A nanobody interface with a DUF3303 protein from Thermoplasma

The target is a DUF3303 domain-containing protein from Thermoplasma, possibly represented here by a single domain, and the binder is a 125-residue nanobody. Structures and outcomes alike are computed, so every effect on binding is a prediction.

Target sequence: MAFVIFKSKGDDENAINNFLQEDRVSRMTVLKRDGSMYGEDGTIYLFEGNDEAVNYVKSIKPASMVELDSKEAEKIYRKIKEENDNAEEGMGFVFG

Starting nanobody: QVQLVESGGGLVQAGGSLRLSCAASGRTSNLYAMGWFRQAPGKEREFVAAIRLRSGSTYYADSVKGRFTISRDNAKNTVYLQMNSLKPEDTAVYYCAATIIRDTPVRKPSDYLYWGQGTQVTVSS

Folding the sequences together gives this model.
Amino acid sequence: MAFVIFKSKGDDENAINNFLQEDRVSRMTVLKRDGSMYGEDGTIYLFEGNDEAVNYVKSIKPASMVELDSKEAEKIYRKIKEENDNAEEGMGFVFG
Amino acid sequence: QVQLVESGGGLVQAGGSLRLSCAASGRTSNLYAMGWFRQAPGKEREFVAAIRLRSGSTYYADSVKGRFTISRDNAKNTVYLQMNSLKPEDTAVYYCAATIIRDTPVRKPSDYLYWGQGTQVTVSS
């Protein structure tokens, strides 16, 4: 299972929504987080899929989204996976 | 690639009931959550209810809790909003929404990617 994390400042909502609705992108697992929880400005988006799918989303991402450095992305990915092990689908943990 | 079609809106007297339906079509297999929002004239769109499609967990705005029930029929890719004990302040256009984004709070309009056209609910005194 490969992954990539992008960040955005949240000021390109229409382009990001179109990107998330793209046929191949919408087949991936996508998570959205407030970046401040992870030391990043704006909003972060985590995409999981096979290597081909991850390479595809990198190739078509909106210009307003910036791919995180691989070391930083791995740290954030690990934190998110720890949260998911403890969260929602079985436990009901809600922000907002 | 996902279309949402609401139905079941209309005019009803205060104290009455109405059931809204939202049918999802297209690429629905990756949908994480569906919900209902409403917007009265001159007001912001507000959260009403949501359901996470895999777990069945439900969420309600305080203003409708105990009166409205959201449910799903996964075989039909449809969610329902049963609205009981309706009040004039429930008058609004009701929008169905859906998202593929996992682990969202499900209460924010910005986390929903797909929206229906809306169905009018009018509650007369």
């Amino acid at each position: 299972m490969a992954f990539v994390i992008f960040k955005s400042k949240g000021d390109d909502e229409n382009a990001i929504n179109n990107f998330l609705q793209e046929d191949r992108v919408s087949r991936m697992t996508v998570l959205k987080r407030d970046g401040s929880m992870y030391g990043e400005d704006g909003t972060i988006y985590l995409f999981e899929g096979n290597d081909e799918a991850v390479n595809y989303v990198k190739s078509i991402k909106p210009a307003s989204m910036v791919e995180l450095d691989s070391k930083e992305a791995e740290k954030i990915y690990r934190k998110i996976k720890e949260e998911n092990d403890n969260a929602e689908e079985g436990m009901g943990f809600v922000f907002g | 690639q996902v279309q949402l079609v609401e139905s079941g809106g209309g005019l009803v007297q205060a104290g009455g009931s109405l059931r809204l339906s939202c049918a999802a079509s297209g690429r629905t297999s990756n949908l994480y959550a569906m919900g209902w929002f409403r917007q009265a004239p001159g007001k912001e769109r507000e959260f009403v209810a949501a359901i996470r499609l895999r777990s069945g967990s439900t969420y309600y705005a305080d203003s409708v809790k105990g009166r409205f029930t959201i449910s799903r029929d996964n075989a039909k890719n449809t969610v329902y909003l049963q609205m009981n004990s309706l009040k004039p302040e429930d008058t609004a256009v009701y929008y169905c929404a859906a998202t593929i984004i996992r682990d969202t709070p499900v209460r924010k309009p910005s986390d929903y990617l797909y929206w229906g056209q809306g169905t009018q609910v009018t509650v007369s005194s």

Numbering runs sequentially along each chain, without an antibody scheme. The site comprises a helical stretch around target Leu20, Gln21 and Ser26, the following strand from Thr29 to Asp34, and the C-terminal Phe95 and Gly96. The nanobody approaches mainly through its CDR3 loop, with Arg102 bonded backbone to backbone with target Val30. Each variant is built on and compared with the best design so far, called the reference.

(1) Once R27G/Y59F/I100D is introduced, the nanobody is predicted to become a far weaker binder. No reliable bound arrangement emerges. In the reference, binder Arg27 lies near the target's own Arg27, Tyr59 makes no consistent contact, and Ile100 rests against target Ser26 and Val30. Placing a carboxylate beside that valine is plausibly costly, but the mutations cannot be judged separately.

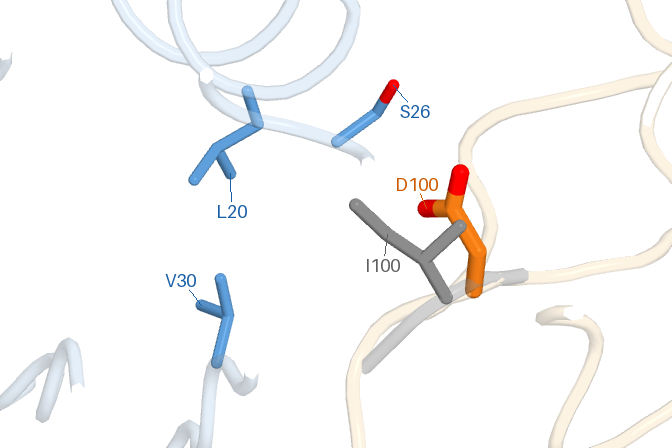
I100D near target Leu20, Ser26 and Val30, with the old side chain gray, the new one orange and target residues blue. Only one of the repeated predictions is pictured each time, with dashes for its possible hydrogen bonds; the text follows the consensus of the predictions, so the two can differ.

(2) Modeled alone, I100Y in CDR3 appears to enhance binding. Tyrosine retains the contacts with target Ser26 and Val30, reaches Leu20 and hydrogen-bonds to its backbone. The binder repositions, trading a bond from its Asn30 to the target Met28 backbone for new contacts through its Arg27, Ile101 and Arg102. A ring with a polar tip seems to suit this patch of nonpolar side chains and accessible backbone. The variant becomes the reference.

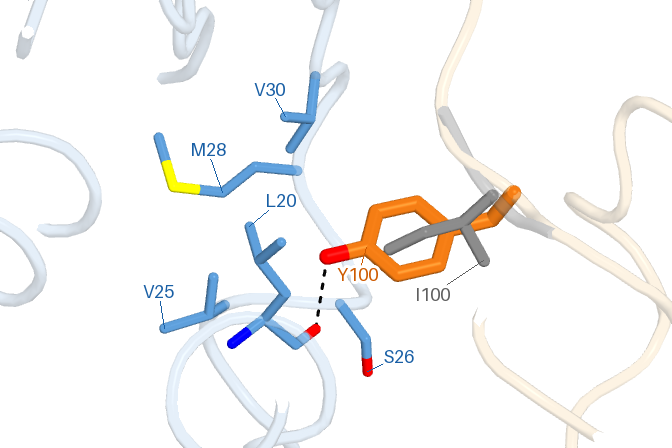
I100Y among target Leu20, Ser26 and Val30.

(3) For R27E/N30Q/R102G, the predicted verdict is a greatly impaired binder. In CDR1, Arg27 and Asn30 both hydrogen-bond to target Ser26, whereas their replacements only graze the surface. Gly102 preserves the backbone bonds to target Val30 and Lys32 but loses the contact with Thr29. Removing the like-charge pairing with target Arg27 apparently does not offset these combined losses.

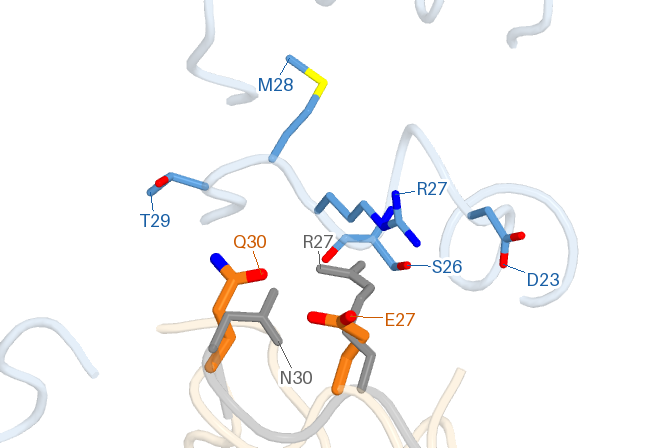
R27E and N30Q beside target Ser26, Arg27 and Met28.

(4) With L113I, the nanobody is expected to bind more weakly. This CDR3 leucine lies against Asn17, Leu20 and Gln21 of the target helix. Isoleucine keeps the latter two contacts and a backbone hydrogen bond to Gln21, but loses Asn17 as the binder shifts. Branching nearer the backbone probably fits the helix less well.

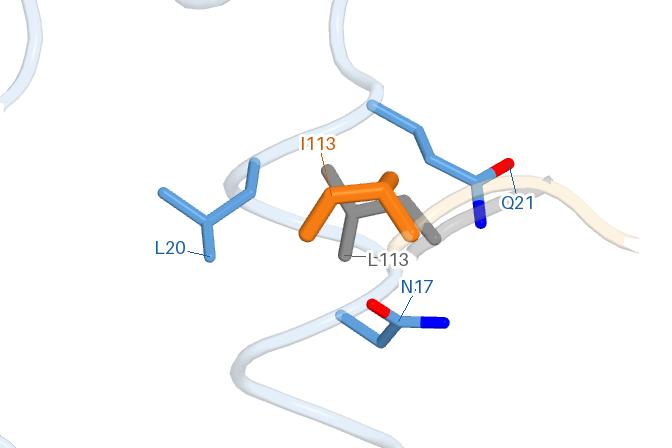
L113I against target Asn17, Leu20 and Gln21.

(5) The next model carries D103S, which appears to strengthen binding. The salt bridge from Asp103 to target Arg33 disappears, and serine lies against Lys32 instead. As the binder resettles, Arg102 gains a backbone hydrogen bond to target Arg33, while Thr104 pairs with the Lys32 backbone and touches Arg33. The small, neutral residue may let CDR3 follow the strand more closely. This mutation is carried forward.

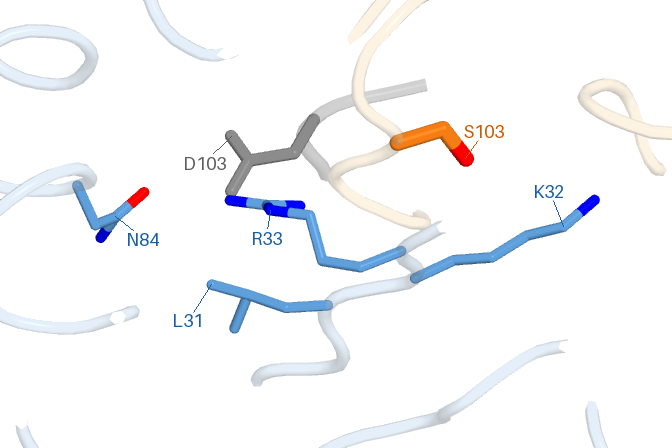
D103S alongside target Leu31, Lys32 and Arg33.

(6) The S57T variant is predicted to be an equivalent binder. Ser57 in CDR2 only brushes target Gly90, and threonine finds no lasting partner in a shifted arrangement. The position seems too peripheral for an added methyl group to matter, and the reference stands.

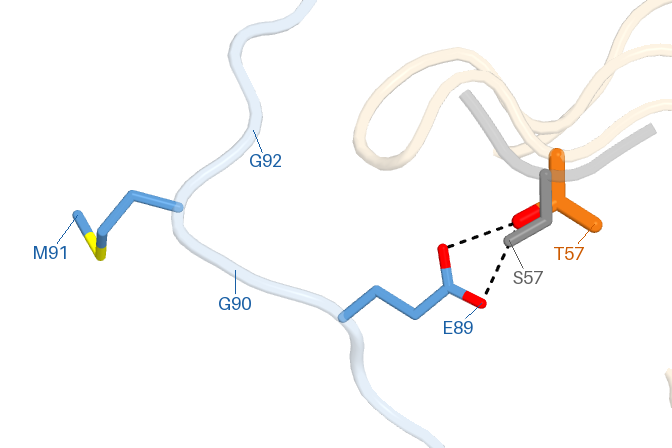
S57T near target Glu89, Gly90 and Met91.

(7) Y100F makes the nanobody a much weaker binder in the prediction. Phenylalanine still meets target Leu20, Ser26 and Val30, but cannot hydrogen-bond to the Leu20 backbone. The binder moves, and its Arg102 loses target Thr29. Since only the hydroxyl is removed, that group appears important for seating a ring here.

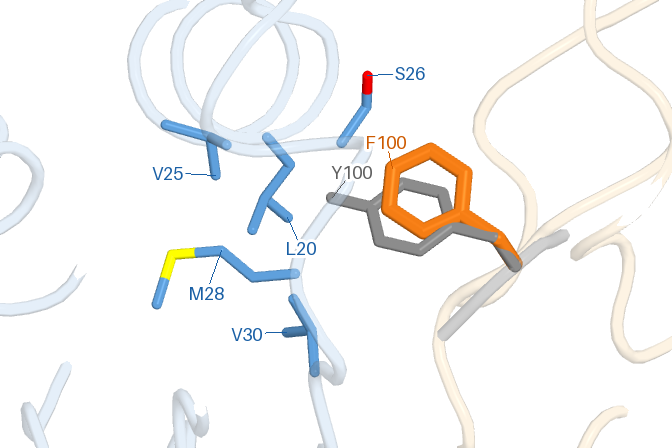
Y100F among target Leu20, Ser26 and Val30.

(8) In the model, Y59L/I101N/L113F appears to impair binding severely, leaving no dependable placement on the target. Tyr59 has no regular partner in the reference, but Ile101 covers target Leu20, Val30 and Lys32, and Leu113 fits against the helix. A polar amide on the nonpolar patch or a bulky ring at the helix could be responsible, although neither is isolated.

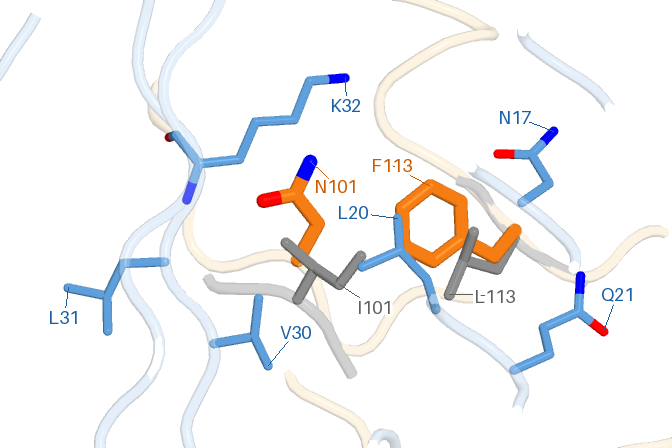
I101N and L113F laid onto the earlier design's pose, near target Leu20, Gln21, Val30 and Lys32.

(9) For D111E, the computed verdict is an impaired binder. Both acids form a salt bridge with target Lys32, but with glutamate, binder Thr104 loses its backbone pairing with Lys32 and its contact with Arg33. The extra methylene may preserve the charge pair at the expense of the surrounding CDR3 geometry.

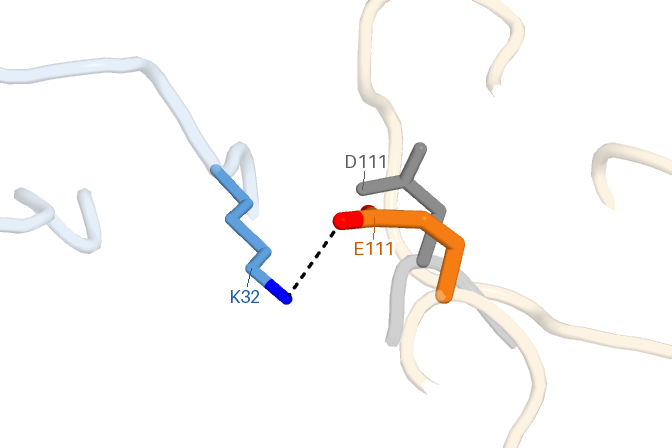
D111E opposite target Lys32.

(10) Once R54S/Y100I/P105N is introduced, predicted binding is neither tighter nor weaker. Ser54 gives up a marginal contact with target Glu88, Asn105 skims Phe95 and Gly96, and Ile100 keeps Ser26 and Val30 while losing Leu20. Binder Asn30 regains its bond to the target Met28 backbone and Asp111 gains contact with Lys32, but residues 101, 103 and 104 lose strand contacts. The contacts do not clearly explain why losing tyrosine is tolerated in this combination. The reference is unchanged.

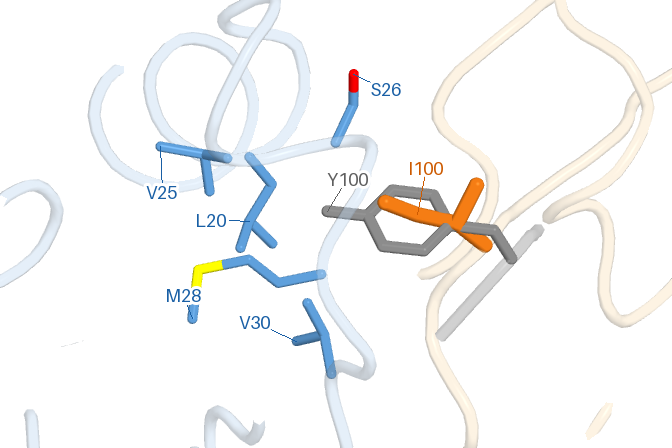
Y100I among target Leu20, Ser26 and Val30.

(11) Y100V, modeled by itself, appears to weaken binding sharply. Valine loses target Leu20, including the hydrogen bond, and scarcely reaches Ser26 and Val30. The binder shifts and its Thr104 leaves the target strand. Valine is probably too short for a patch that even isoleucine still reaches.

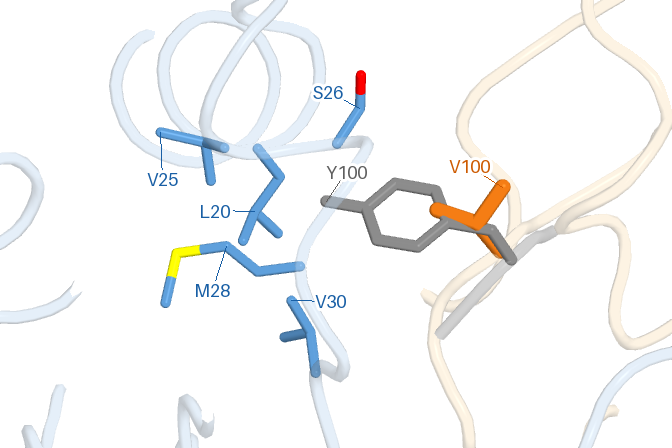
Y100V facing target Leu20, Ser26 and Val30.

(12) The predicted verdict on Y59R is an equivalent binder. Where this CDR2 tyrosine has no stable contact, arginine lies against target Phe95 and hydrogen-bonds to its backbone. Contacts with a possibly mobile chain end may be worth little, and the mutation is not retained.

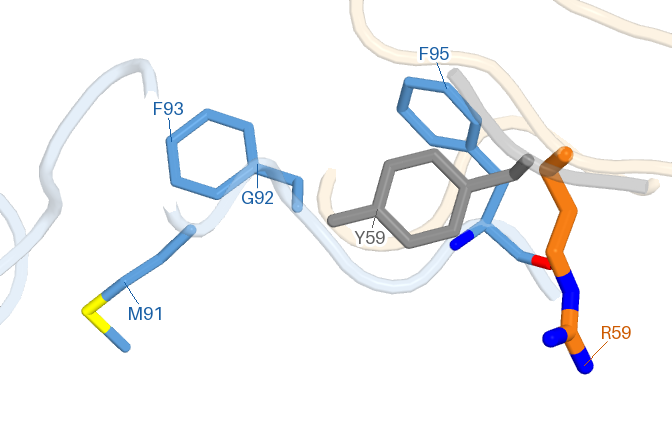
Y59R near target Phe93 and Phe95.

(13) With I101V/K108R/S110G, the nanobody is expected to become a tighter binder. Val101 keeps target Leu20 and Val30 while releasing Lys32, and Gly110 maintains serine's backbone hydrogen bond to Lys32. Arg108, replacing an unengaged lysine, forms a salt bridge with target Asp34, though it also nears the positive Lys32. The bridge may contribute, but no single mutation can be credited. All three enter the reference.

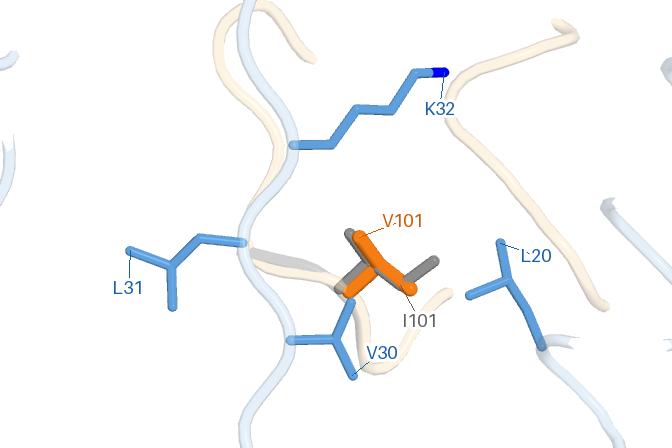
I101V beside target Leu20, Val30 and Lys32.

(14) The combination R27F/Y100F/V106F appears, when modeled, to impair binding greatly. Binder residue 27 exchanges a salt bridge with target Asp23 and a hydrogen bond to Ser26 for contact with Phe95. Phe100 lacks the bond to target Leu20, and Phe106 loses valine's contact with Gly96. In the altered arrangement, binder Ser29 bonds to target Ser26, but Gln1 and Asn30 lose their hydrogen bonds to the helix. The result agrees with that of Y100F alone, though the other mutations may contribute.

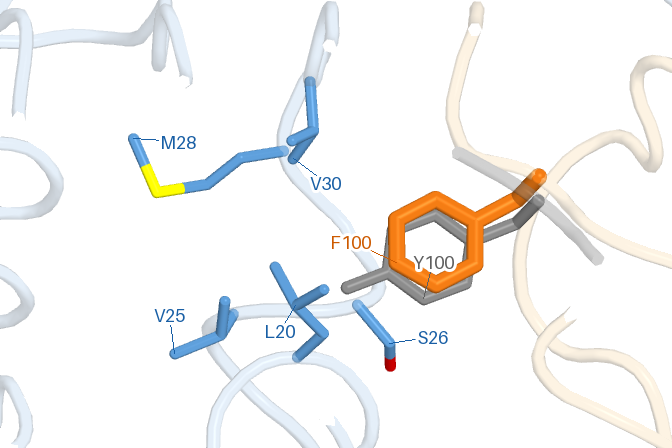
Y100F with target Leu20, Ser26 and Val30.

(15) For Y100L/R102Y/T104Q, the prediction is a much poorer binder. Leu100 touches only target Ser26, losing Leu20 and Val30. Tyr102 and Gln104 preserve the backbone bonds to the strand as the binder moves, but their contacts turn from target Thr29 and Phe95 toward Met91 and Phe93. Strand pairing alone seems insufficient, and the losses at position 100 are a plausible but unseparated cause.

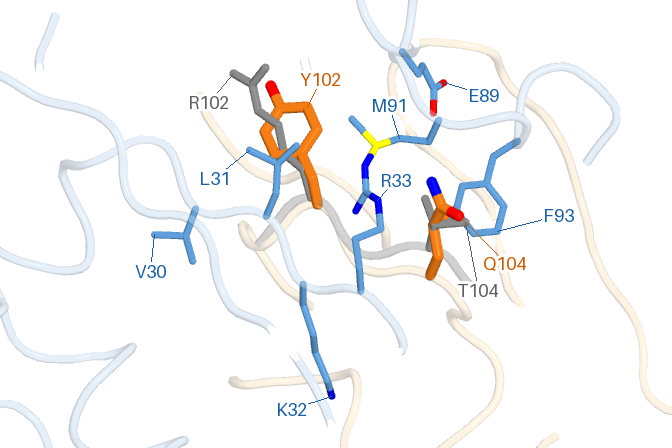
R102Y and T104Q along target Val30 to Arg33, near Met91 and Phe93.

(16) Once R27G alone is introduced, the nanobody is predicted to bind more weakly. Glycine forfeits the salt bridge to target Asp23, the hydrogen bond to Ser26 and the contact with target Arg27. The binder shifts, and its Gln1 loses bonds to target Gln21 and Ser26. The arginine's polar interactions apparently outweigh repulsion from the nearby positive charge.

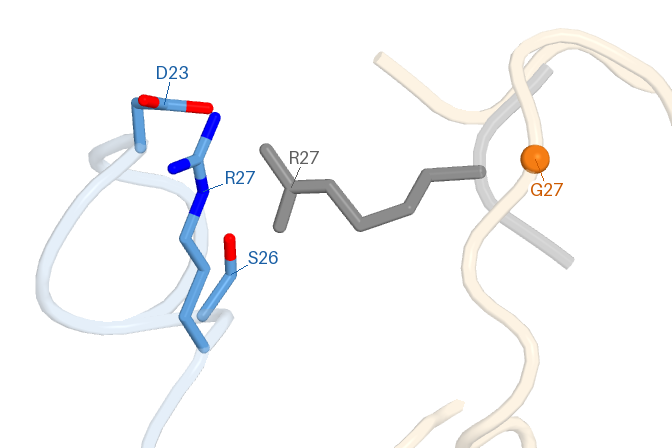
R27G opposite target Asp23, Ser26 and Arg27.

(17) Modeled P105S appears to leave binding essentially unaffected. Serine loses proline's contact with target Phe95, and both the Thr104 pairing with target Lys32 and the Arg108 bridge to Asp34 disappear, as does the approach of Arg108 to Lys32. The contacts do not account for the neutral outcome, which cautions against treating either bond as essential. The reference is kept.

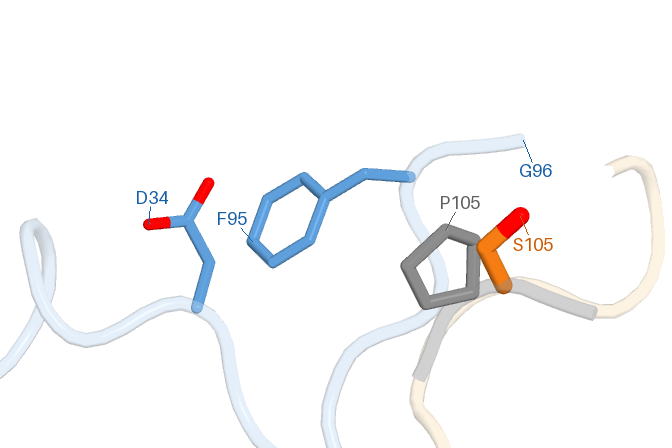
P105S near target Asp34, Phe95 and Gly96.

The best design is that of variant 13, carrying I100Y/I101V/D103S/K108R/S110G. Its interface is modeled with confidence, and it is predicted to bind far better than the starting nanobody.

Final sequence: QVQLVESGGGLVQAGGSLRLSCAASGRTSNLYAMGWFRQAPGKEREFVAAIRLRSGSTYYADSVKGRFTISRDNAKNTVYLQMNSLKPEDTAVYYCAATYVRSTPVRRPGDYLYWGQGTQVTVSS

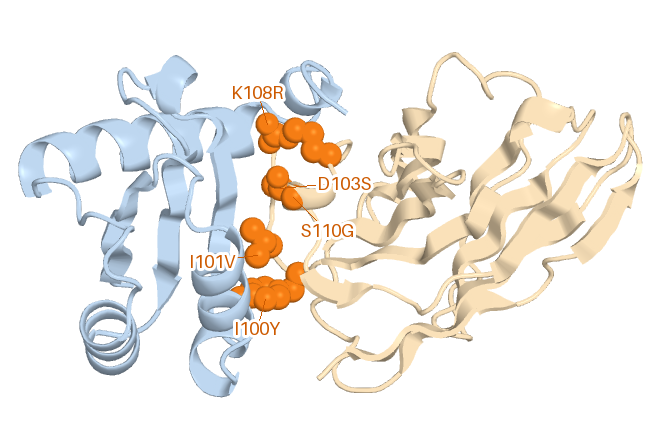
The final complex, with the target pale blue, the binder pale orange and side chains that differ from the start as orange spheres.

The predictions favor a CDR3 that pairs with the target strand from Val30 to Arg33 while covering the patch formed by Leu20, Ser26 and Val30. Tyrosine is preferred at binder position 100, offering both a ring and a hydrogen bond to the target backbone. Phenylalanine and valine fare much worse there, while isoleucine holds level in one combination. The favored loop continues with an aliphatic residue at 101, arginine at 102 and a small, neutral serine at 103 in place of aspartate. Leucine at 113 suits the target helix better than isoleucine.

Around this core, the models favor aspartate over glutamate at binder position 111, facing target Lys32, and arginine at 27, facing Asp23 and Ser26. Arg108 and Gly110 are supported only jointly with Val101, and the substitutions tried singly at 57, 59 and 105 make little predicted difference. The changes to avoid are chiefly those that shorten the reach of residue 100, remove the hydroxyl from its ring or strip CDR1 of its polar contacts with the helix.